How does a small protein grip a surface where aromatic rings lie among charged side chains and exposed backbone? It has to cover the rings while giving the polar groups partners to replace the water they lose. That was the problem posed by this site on a bacterial VOC family protein.

The target sequence was: MNAVKQILVPVSDMDAAVDFYTTRFGFPLKFRDGDRYAALDGGSVTIALTSGEESLAGASVTFSVVTADVGSLVAAARGAGVTVASDIAQGPHETRAVLRDRDGNPVVVYSKTT

The starting design, a 74-residue minibinder, was: GNYYNLSSMELHNLYPLDYPKSKDPVMQQAVEVEKDPKKSKELSDFMREVLSENPNASKEEMREAVKEKVKELQ

Predicted structure:
Amino acid sequence: MNAVKQILVPVSDMDAAVDFYTTRFGFPLKFRDGDRYAALDGGSVTIALTSGEESLAGASVTFSVVTADVGSLVAAARGAGVTVASDIAQGPHETRAVLRDRDGNPVVVYSKTT
Amino acid sequence: GNYYNLSSMELHNLYPLDYPKSKDPVMQQAVEVEKDPKKSKELSDFMREVLSENPNASKEEMREAVKEKVKELQ
């Protein structure tokens, strides 16, 4: 079963961004990795602020979808003519890719590395 | 696995400790630790170190390790 996990928001100044979302909206900070990544509790969804290599869709706001097997999902998408904006990348625990819909909106997809 | 290239998203997805909702006062203090960029990096580096030494660390084991580190970083 696929699920949306985070809204991914690229930022240039992590301290300023964390301050904006915690102060303006009251979203509590629930995880932070220095200046690269901060996860905020947006209520129904995690808001993940990203910078540098963590900004998988560059400057675009996007969202992540967890899937059982990103390899199978990307292969099927490619066979159907879907744009694969970033090909499969394997990390120690997660394998991920970036797709684009017909309007060019990015979607980060990931699964556990097997 | 190889933990040296563990991304921030991977670490958070493995150990979603949910500090703000915890009933444990020490875990709720982790929110304040996370607001300091240096301390937040020390905490996330510590989590990576725990995982390197114990690749099968459960969420509960990581939570307990994080609690002790948060006390130290206060």
């Amino acid at each position: 079963m696929n699920a949306v996990k985070q809204i991914l928001v690229p930022v240039s100044d992590m301290d300023a961004a964390v301050d904006f979302y915690t102060t303006r909206f009251g979203f509590p900070l629930k995880f932070r990795d220095g200046d690269r990544y901060a996860a905020l509790d947006g209520g129904s969804v995690t808001i993940a602020l990203t910078s540098g290599e963590e900004s998988l869709a560059g400057a675009s706001v996007t969202f992540s979808v967890v899937t059982a097997d990103v390899g199978s999902l990307v292969a099927a998408a490619r066979g159907a003519g879907v744009t694969v904006a970033s090909d499969i990348a394997q990390g120690p625990h997660e394998t991920r890719a970036v797709l684009r819909d017909r309007d060019g909106n990015p979607v980060v997809v990931y699964s556990k590395t097997t | 696995g190889n933990y040296y290239n563990l991304s921030s998203m991977e670490l958070h997805n493995l150990y979603p400790l949910d500090y703000p909702k915890s009933k444990d006062p020490v875990m709720q203090q982790a929110v304040e630790v996370e607001k300091d960029p240096k301390k937040s990096k020390e905490l996330s580096d510590f989590m990576r170190e725990v995982l390197s030494e114990n690749p099968n660390a459960s969420k509960e084991e990581m939570r307990e390790a994080v609690k002790e580190k948060v006390k130290e970083l206060q």

All structures and outcomes here were predicted by computer, and none was tested experimentally. At the start, the binder's first helix lay across the target's Phe31, Tyr37 and Tyr110, while its second and third helices met the stretch around target Arg32 and Asp33. Each mutant was built on the running best and compared with it.

Under leucine in place of Pro37 and glutamine in place of Arg48, both in the third helix, predicted binding was worse. Leucine rested on target Gly34, but glutamine gave up the arginine's salt bridge to target Asp33. Binder Lys41 picked up that acid, apparently without making good the loss. The starting design stayed.

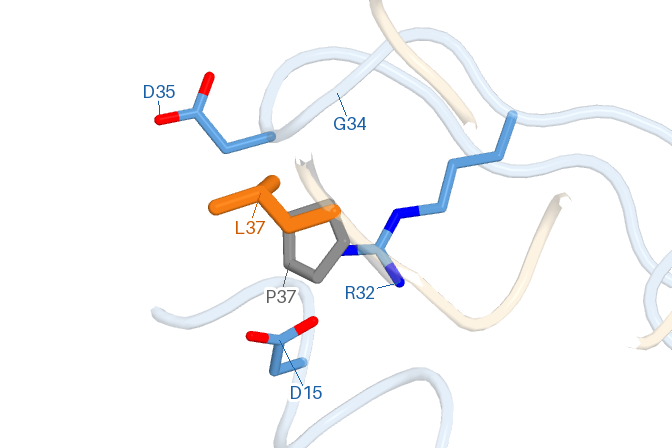
Leucine in place of Pro37 near target Asp15, Arg32, Gly34 and Asp35, with the old side chain gray, the new orange and target residues blue. In every panel, a dashed line is a polar contact in that particular model; the text goes by what most predictions agree on, which may be fewer bonds.

According to the prediction, the mutant with glutamate in place of Asn2 and arginine in place of Ser8 bound far worse than the running best. No reliable bound arrangement emerged. Asn2 had only grazed the target, whereas Ser8, in the first helix, had hydrogen-bonded to target Asp33 and Glu54. Arginine suited those acids in charge but was probably too bulky.

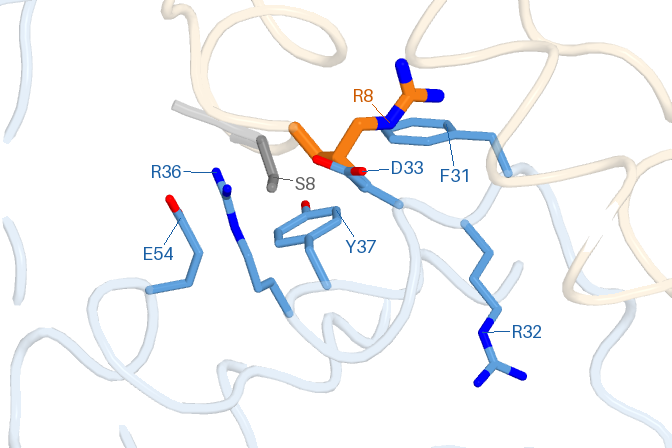
Arginine in place of Ser8, with target Asp33, Tyr37 and Glu54.

What tyrosine in place of Asn13 and tryptophan in place of Tyr19 produced was weaker predicted binding. The loop tryptophan gained a hydrogen bond to the backbone of target Lys30. In the first helix, however, tyrosine merely leaned on target Lys5 and Tyr110, where asparagine had hydrogen-bonded to target Gln6, Glu94 and Tyr110. Losing that network likely outweighed the gain.

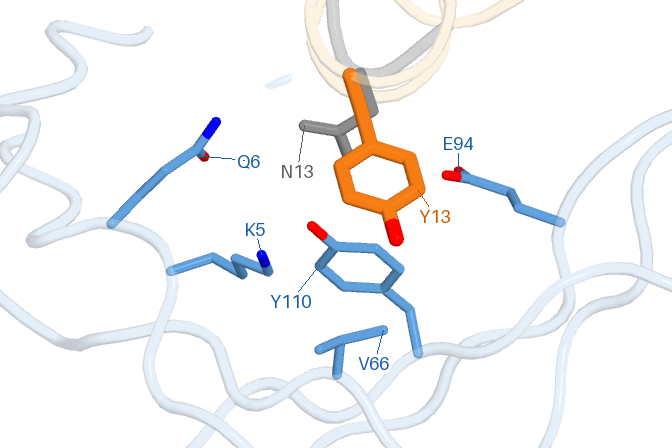
Tyrosine in place of Asn13, with target Lys5, Gln6, Glu94 and Tyr110.

With aspartate in place of Tyr3 and leucine in place of Ser40, modelled binding was far worse, and the binder could not be placed with confidence. Tyr3 had just brushed target Pro92. Ser40, in the third helix, had hydrogen-bonded to the backbone of target Gly34, something a leucine side chain cannot do.

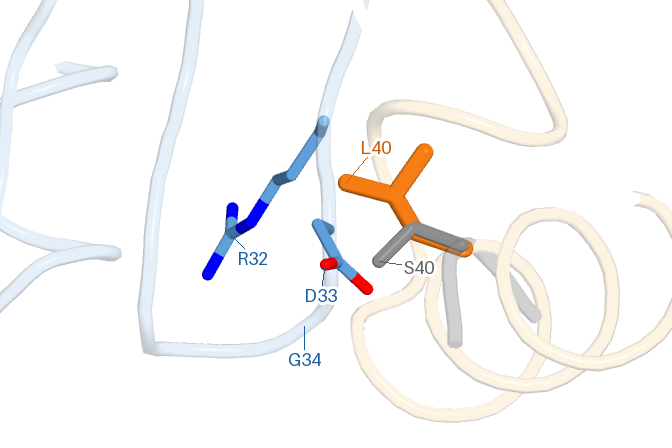
Leucine in place of Ser40, overlaid on the earlier complex beside target Arg32, Asp33 and Gly34.

The mutant with aspartate in place of Pro37 and histidine in place of Arg48 was predicted to bind far worse than the running best. Its position was uncertain, but repulsion was a plausible cause: it added an acid near target Asp15 and Asp35 while removing the positive charge paired with target Asp33.

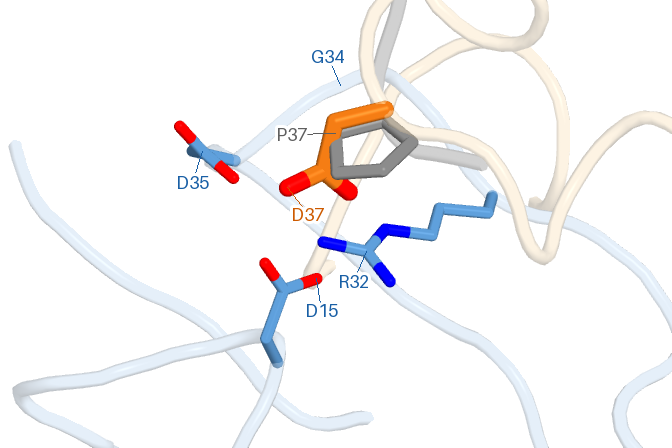
Aspartate in place of Pro37, overlaid on the earlier complex near target Asp15 and Asp35.

Leucine in place of Met9 and asparagine in place of Asp18 produced weaker computed binding. Methionine had reached from the first helix to target Tyr37 and Tyr110. The shorter, branched leucine missed Tyr110, and binder Asn13 lost its hydrogen bond to that residue too. Loop position 18 hardly met the target either way, so leucine seemed the likelier cause.

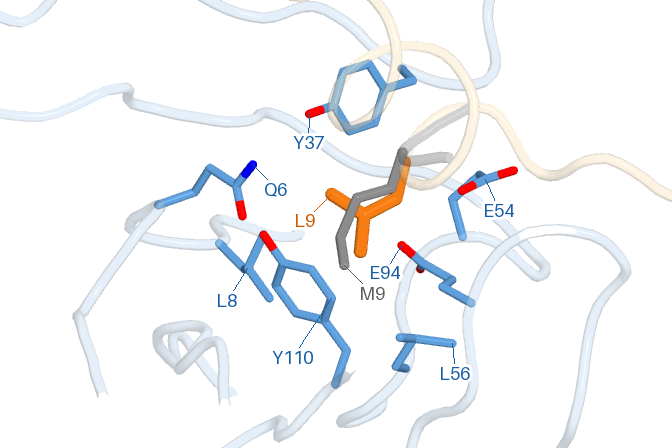
Leucine in place of Met9, with target Tyr37, Glu54 and Tyr110.

Under asparagine in place of Lys41 and tryptophan in place of Arg48, predicted binding was far worse, with no dependable complex. Both mutations stripped positive charge from the third helix. That probably left target Asp33 without its salt bridge and without the lysine that had earlier stepped in.

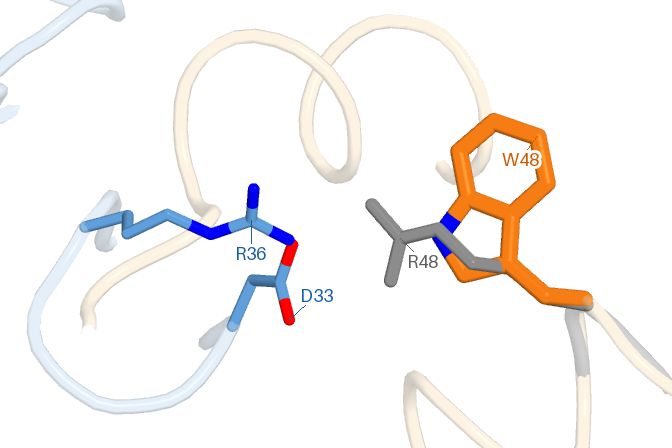
Tryptophan in place of Arg48, overlaid on the earlier complex beside target Asp33 and Arg36.

According to the prediction, the mutant with glutamine in place of Leu6 and methionine in place of Lys21 bound far worse than the running best. It found no clear seat on the target. Leu6 had nestled against target Pro92 and His93, and Lys21 had formed a salt bridge with target Asp41. Losing either loop contact could have mattered.

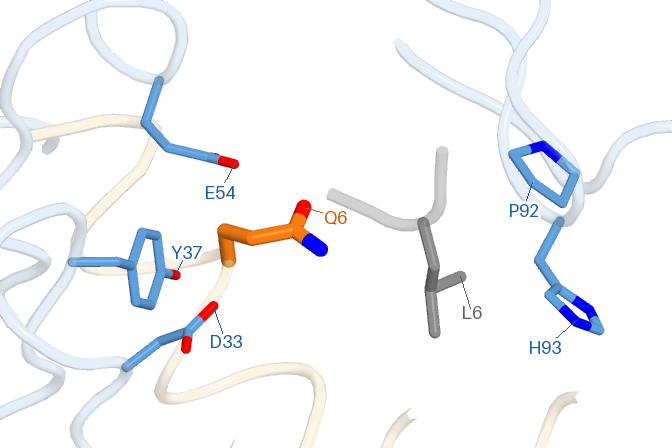
Glutamine in place of Leu6, overlaid on the earlier complex near target Pro92 and His93.

What valine in place of Met9 and leucine in place of His12 produced was far weaker predicted binding, with no trustworthy placement. His12 had lain against target Phe31, Tyr37 and Ala39, next to the rings covered by the methionine. The branched replacements may have lacked the reach and flatness this patch needed, and valine also suits helices poorly.

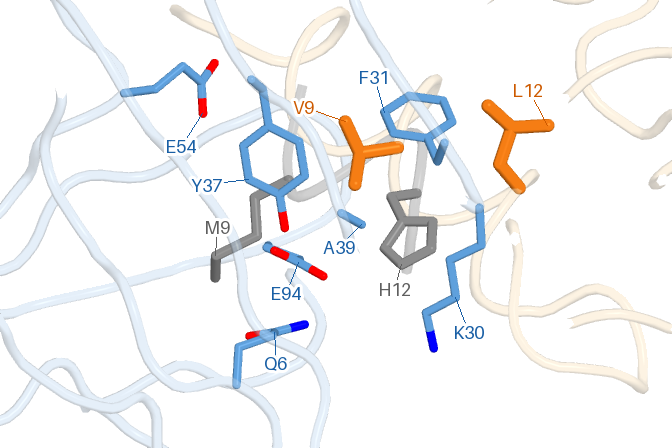
Valine in place of Met9 and leucine in place of His12, overlaid on the earlier complex near target Phe31, Tyr37 and Ala39.

With tyrosine in place of Ser40 and glutamate in place of Ser44, computed binding was far worse, and the docking was unresolved. These serines had hydrogen-bonded to the target's Gly34 backbone and Asp33, respectively. Larger residues presumably crowded that close approach, with glutamate also setting acid against acid.

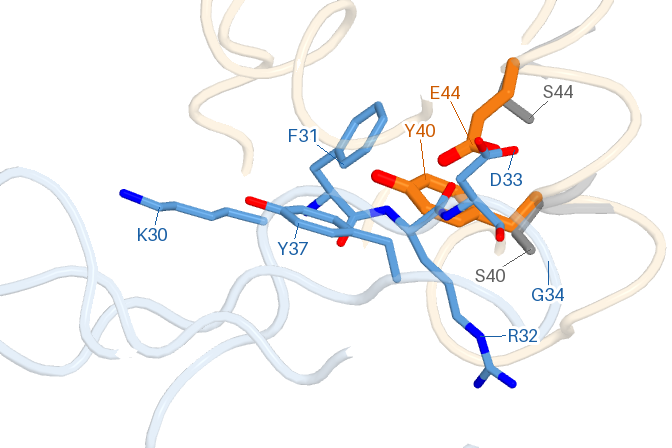
Tyrosine in place of Ser40 and glutamate in place of Ser44, overlaid on the earlier complex beside target Arg32, Asp33 and Gly34.

The mutant with valine in place of Asn2 and tryptophan in place of Lys35, in the second helix, was predicted to bind worse than the running best. The old residues had skimmed the target, and neither new one made lasting contact. The binder shifted, and its Met9 lost hold of target Tyr37 and Glu54, though the contacts did not reveal why. The running best was still the starting design.

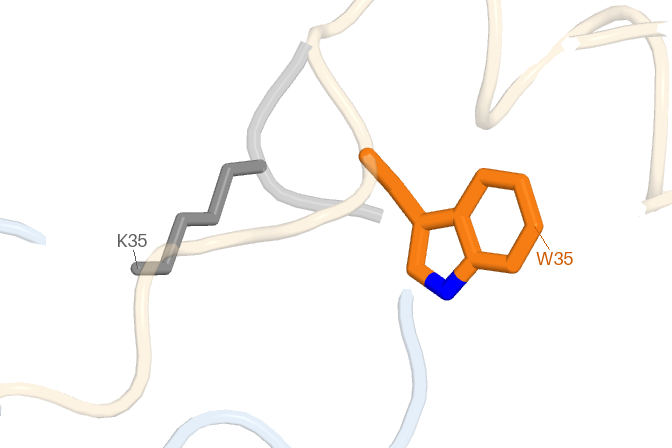
Tryptophan in place of Lys35, with the old binder overlaid on the new arrangement and no target residue near enough to draw.

Histidine in place of Pro20 and aspartate in place of Glu34 produced tighter predicted binding. The loop histidine kept proline's contacts with target Pro28 and Lys30 and added a hydrogen bond to target Asp41. In the second helix, the shorter aspartate left target Phe31 but still held the backbone of target Arg32, while binder Ser40 gained bonds to the target backbone at Arg32 and Asp33. Either mutation may have helped, and both were carried forward.

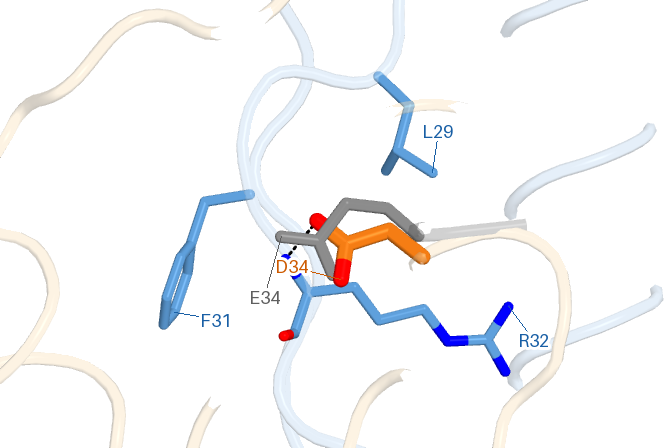
Aspartate in place of Glu34, with target Leu29, Phe31 and Arg32.

Under arginine in place of Asn5 and tyrosine in place of His12, predicted binding was better. Tyrosine kept a flat ring against target Phe31 and Tyr37, regained target Ala39 and hydrogen-bonded to target Lys30. Arginine only grazed target Pro92, but its loop made new contacts with target Ala89 and Gln90, so the credit could not be assigned to either alone. Both joined the running best.

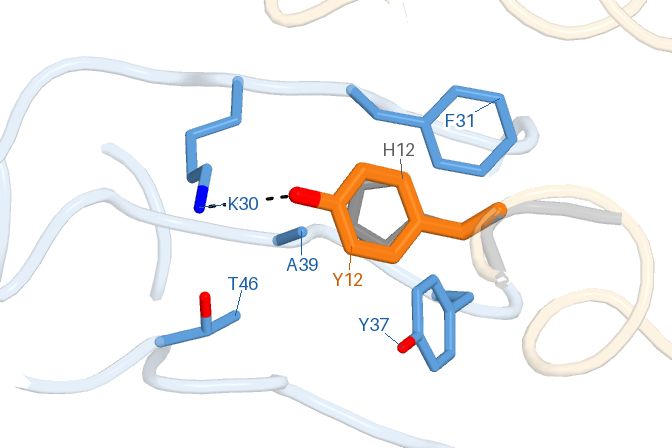
Tyrosine in place of His12, with target Lys30, Phe31, Tyr37 and Ala39.

According to the prediction, the mutant with methionine in place of Asn2 and tyrosine in place of Leu51 bound better than the running best. Methionine lay against target Gln90, giving up asparagine's backbone bond there, and the third-helix tyrosine touched target His93 less than leucine had. The gain may have come from a rearranged N-terminus: binder Gly1 now paired with the backbone of target Ile88 and Gln90, and binder Tyr3 met target Ala89 as binder Tyr4 let go. Both mutations were kept.

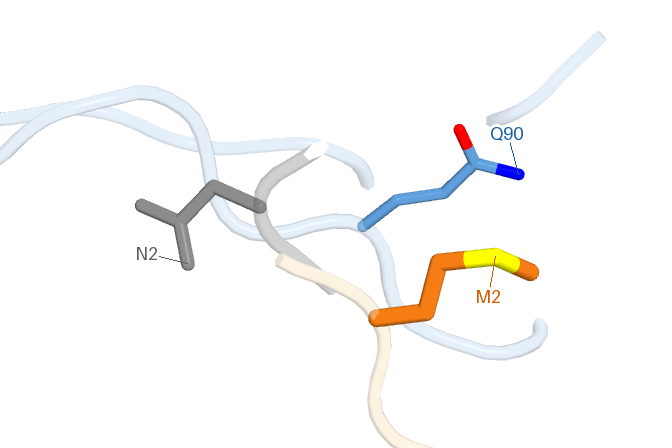
Methionine in place of Asn2 beside target Gln90, with the old binder overlaid on the new arrangement.

What serine in place of Met2 and glycine in place of Ser8 produced was far weaker modelled binding. Glycine kept a backbone bond to target Glu54 but lost the side-chain contacts with target Asp33, Tyr37 and Glu54, and may have loosened the helix. The new serine paired with the backbone of target Gln90, yet binder Gly1 lost its own pairing, so both sites may have contributed.

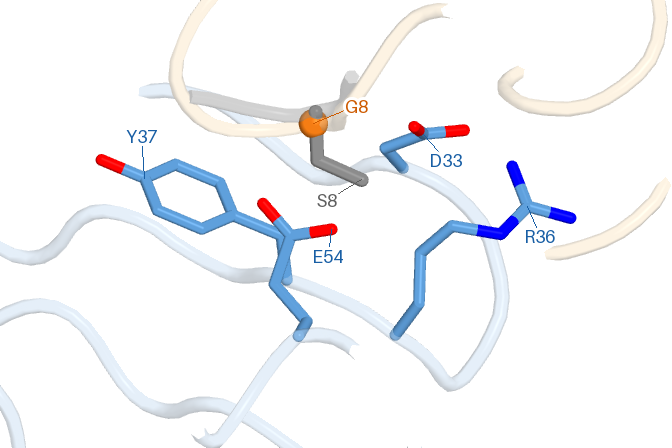
Glycine in place of Ser8, with target Asp33, Tyr37 and Glu54.

With phenylalanine in place of His20 and valine in place of Ser44, predicted binding was far worse, and no convincing complex formed. The old side chains had hydrogen-bonded to target Asp41 and Asp33, respectively. Their nonpolar replacements probably left those acids short of partners.

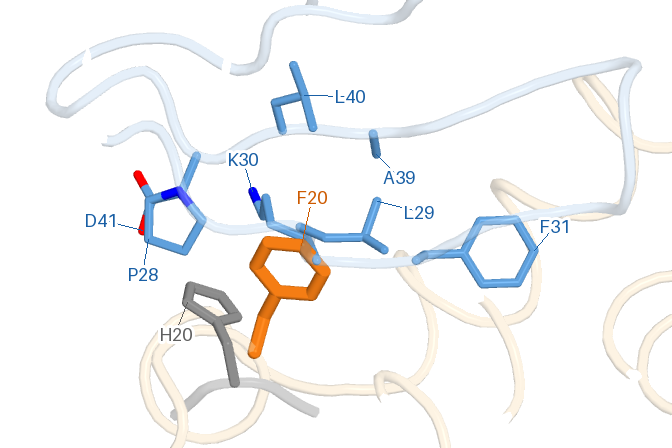
Phenylalanine in place of His20, overlaid on the earlier complex near target Pro28, Lys30 and Asp41.

The mutant with lysine in place of Asn13 and aspartate in place of Ser40 was computed to bind far worse than the running best. Its placement was unreliable. Lysine could not both donate and accept hydrogen bonds as the compact amide could, and aspartate likely brought unwelcome charge close to target Asp33.

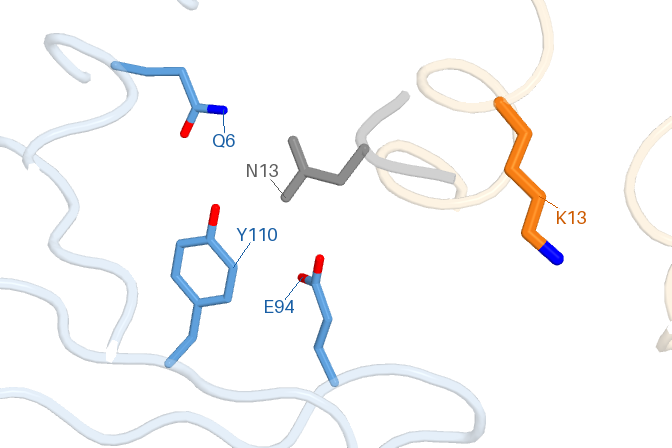
Lysine in place of Asn13, overlaid on the earlier complex near target Gln6, Glu94 and Tyr110.

Tyrosine in place of Ser8 and arginine in place of Tyr19 produced far weaker predicted binding, with no well-defined fit. Tyr19 had by then only a glancing contact with target Lys30 and Phe31, though arginine might have repelled that lysine. The likelier trouble was a large ring in serine's snug position. Neither mutation was kept.

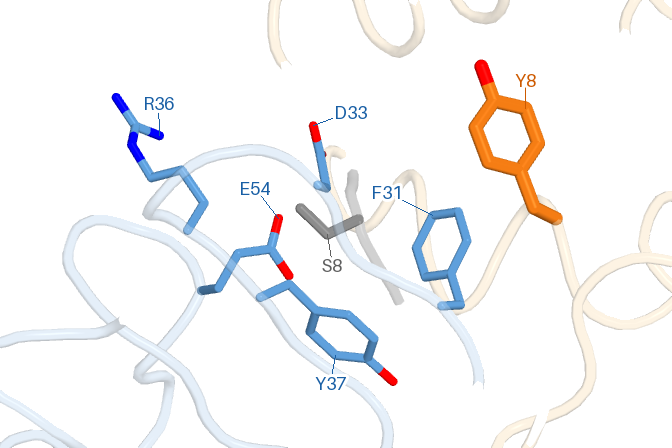
Tyrosine in place of Ser8, overlaid on the earlier complex near target Asp33, Tyr37 and Glu54.

The best design overall carried Met2, Arg5, Tyr12, His20, Asp34 and Tyr51, and was predicted to bind far better than the start, with a confidently modelled interface.

Its sequence was: GMYYRLSSMELYNLYPLDYHKSKDPVMQQAVEVDKDPKKSKELSDFMREVYSENPNASKEEMREAVKEKVKELQ

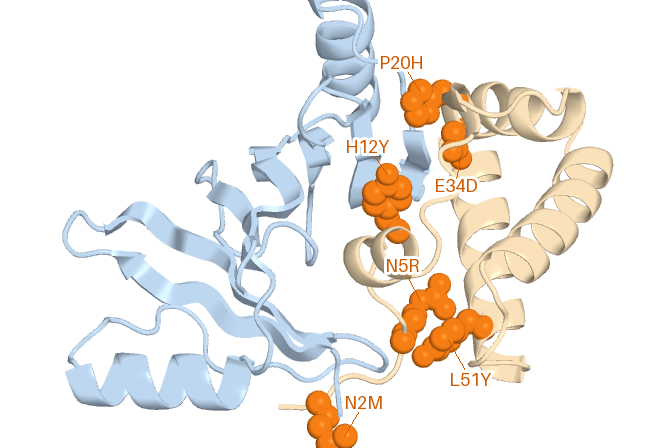
The whole final complex, with the target pale blue, the binder pale orange and the side chains that differ from the start as orange spheres.

So what did this target want? Because mutations came in pairs, the answer for any single position remained an inference. In the binder's first helix, the predictions favored a small hydroxyl at 8 between target Asp33 and Glu54, a long, flexible methionine at 9 and a tyrosine at 12 over the aromatic patch, and a compact amide at 13 for target Gln6, Glu94 and Tyr110. In the third helix, they favored serines at 40 and 44 and a positive charge at 48, gathered around target Asp33. At the edges, they favored a hydrogen-bonding ring at 20 facing target Asp41, a short acid at 34 holding the backbone of target Arg32, and an N-terminus paired with the target backbone around Gln90. They went against bulk or glycine at 8, branched replacements at 9, larger residues at 13, 40 and 44, and any thinning of the hydrogen bonds and positive charge that answered the target's acids.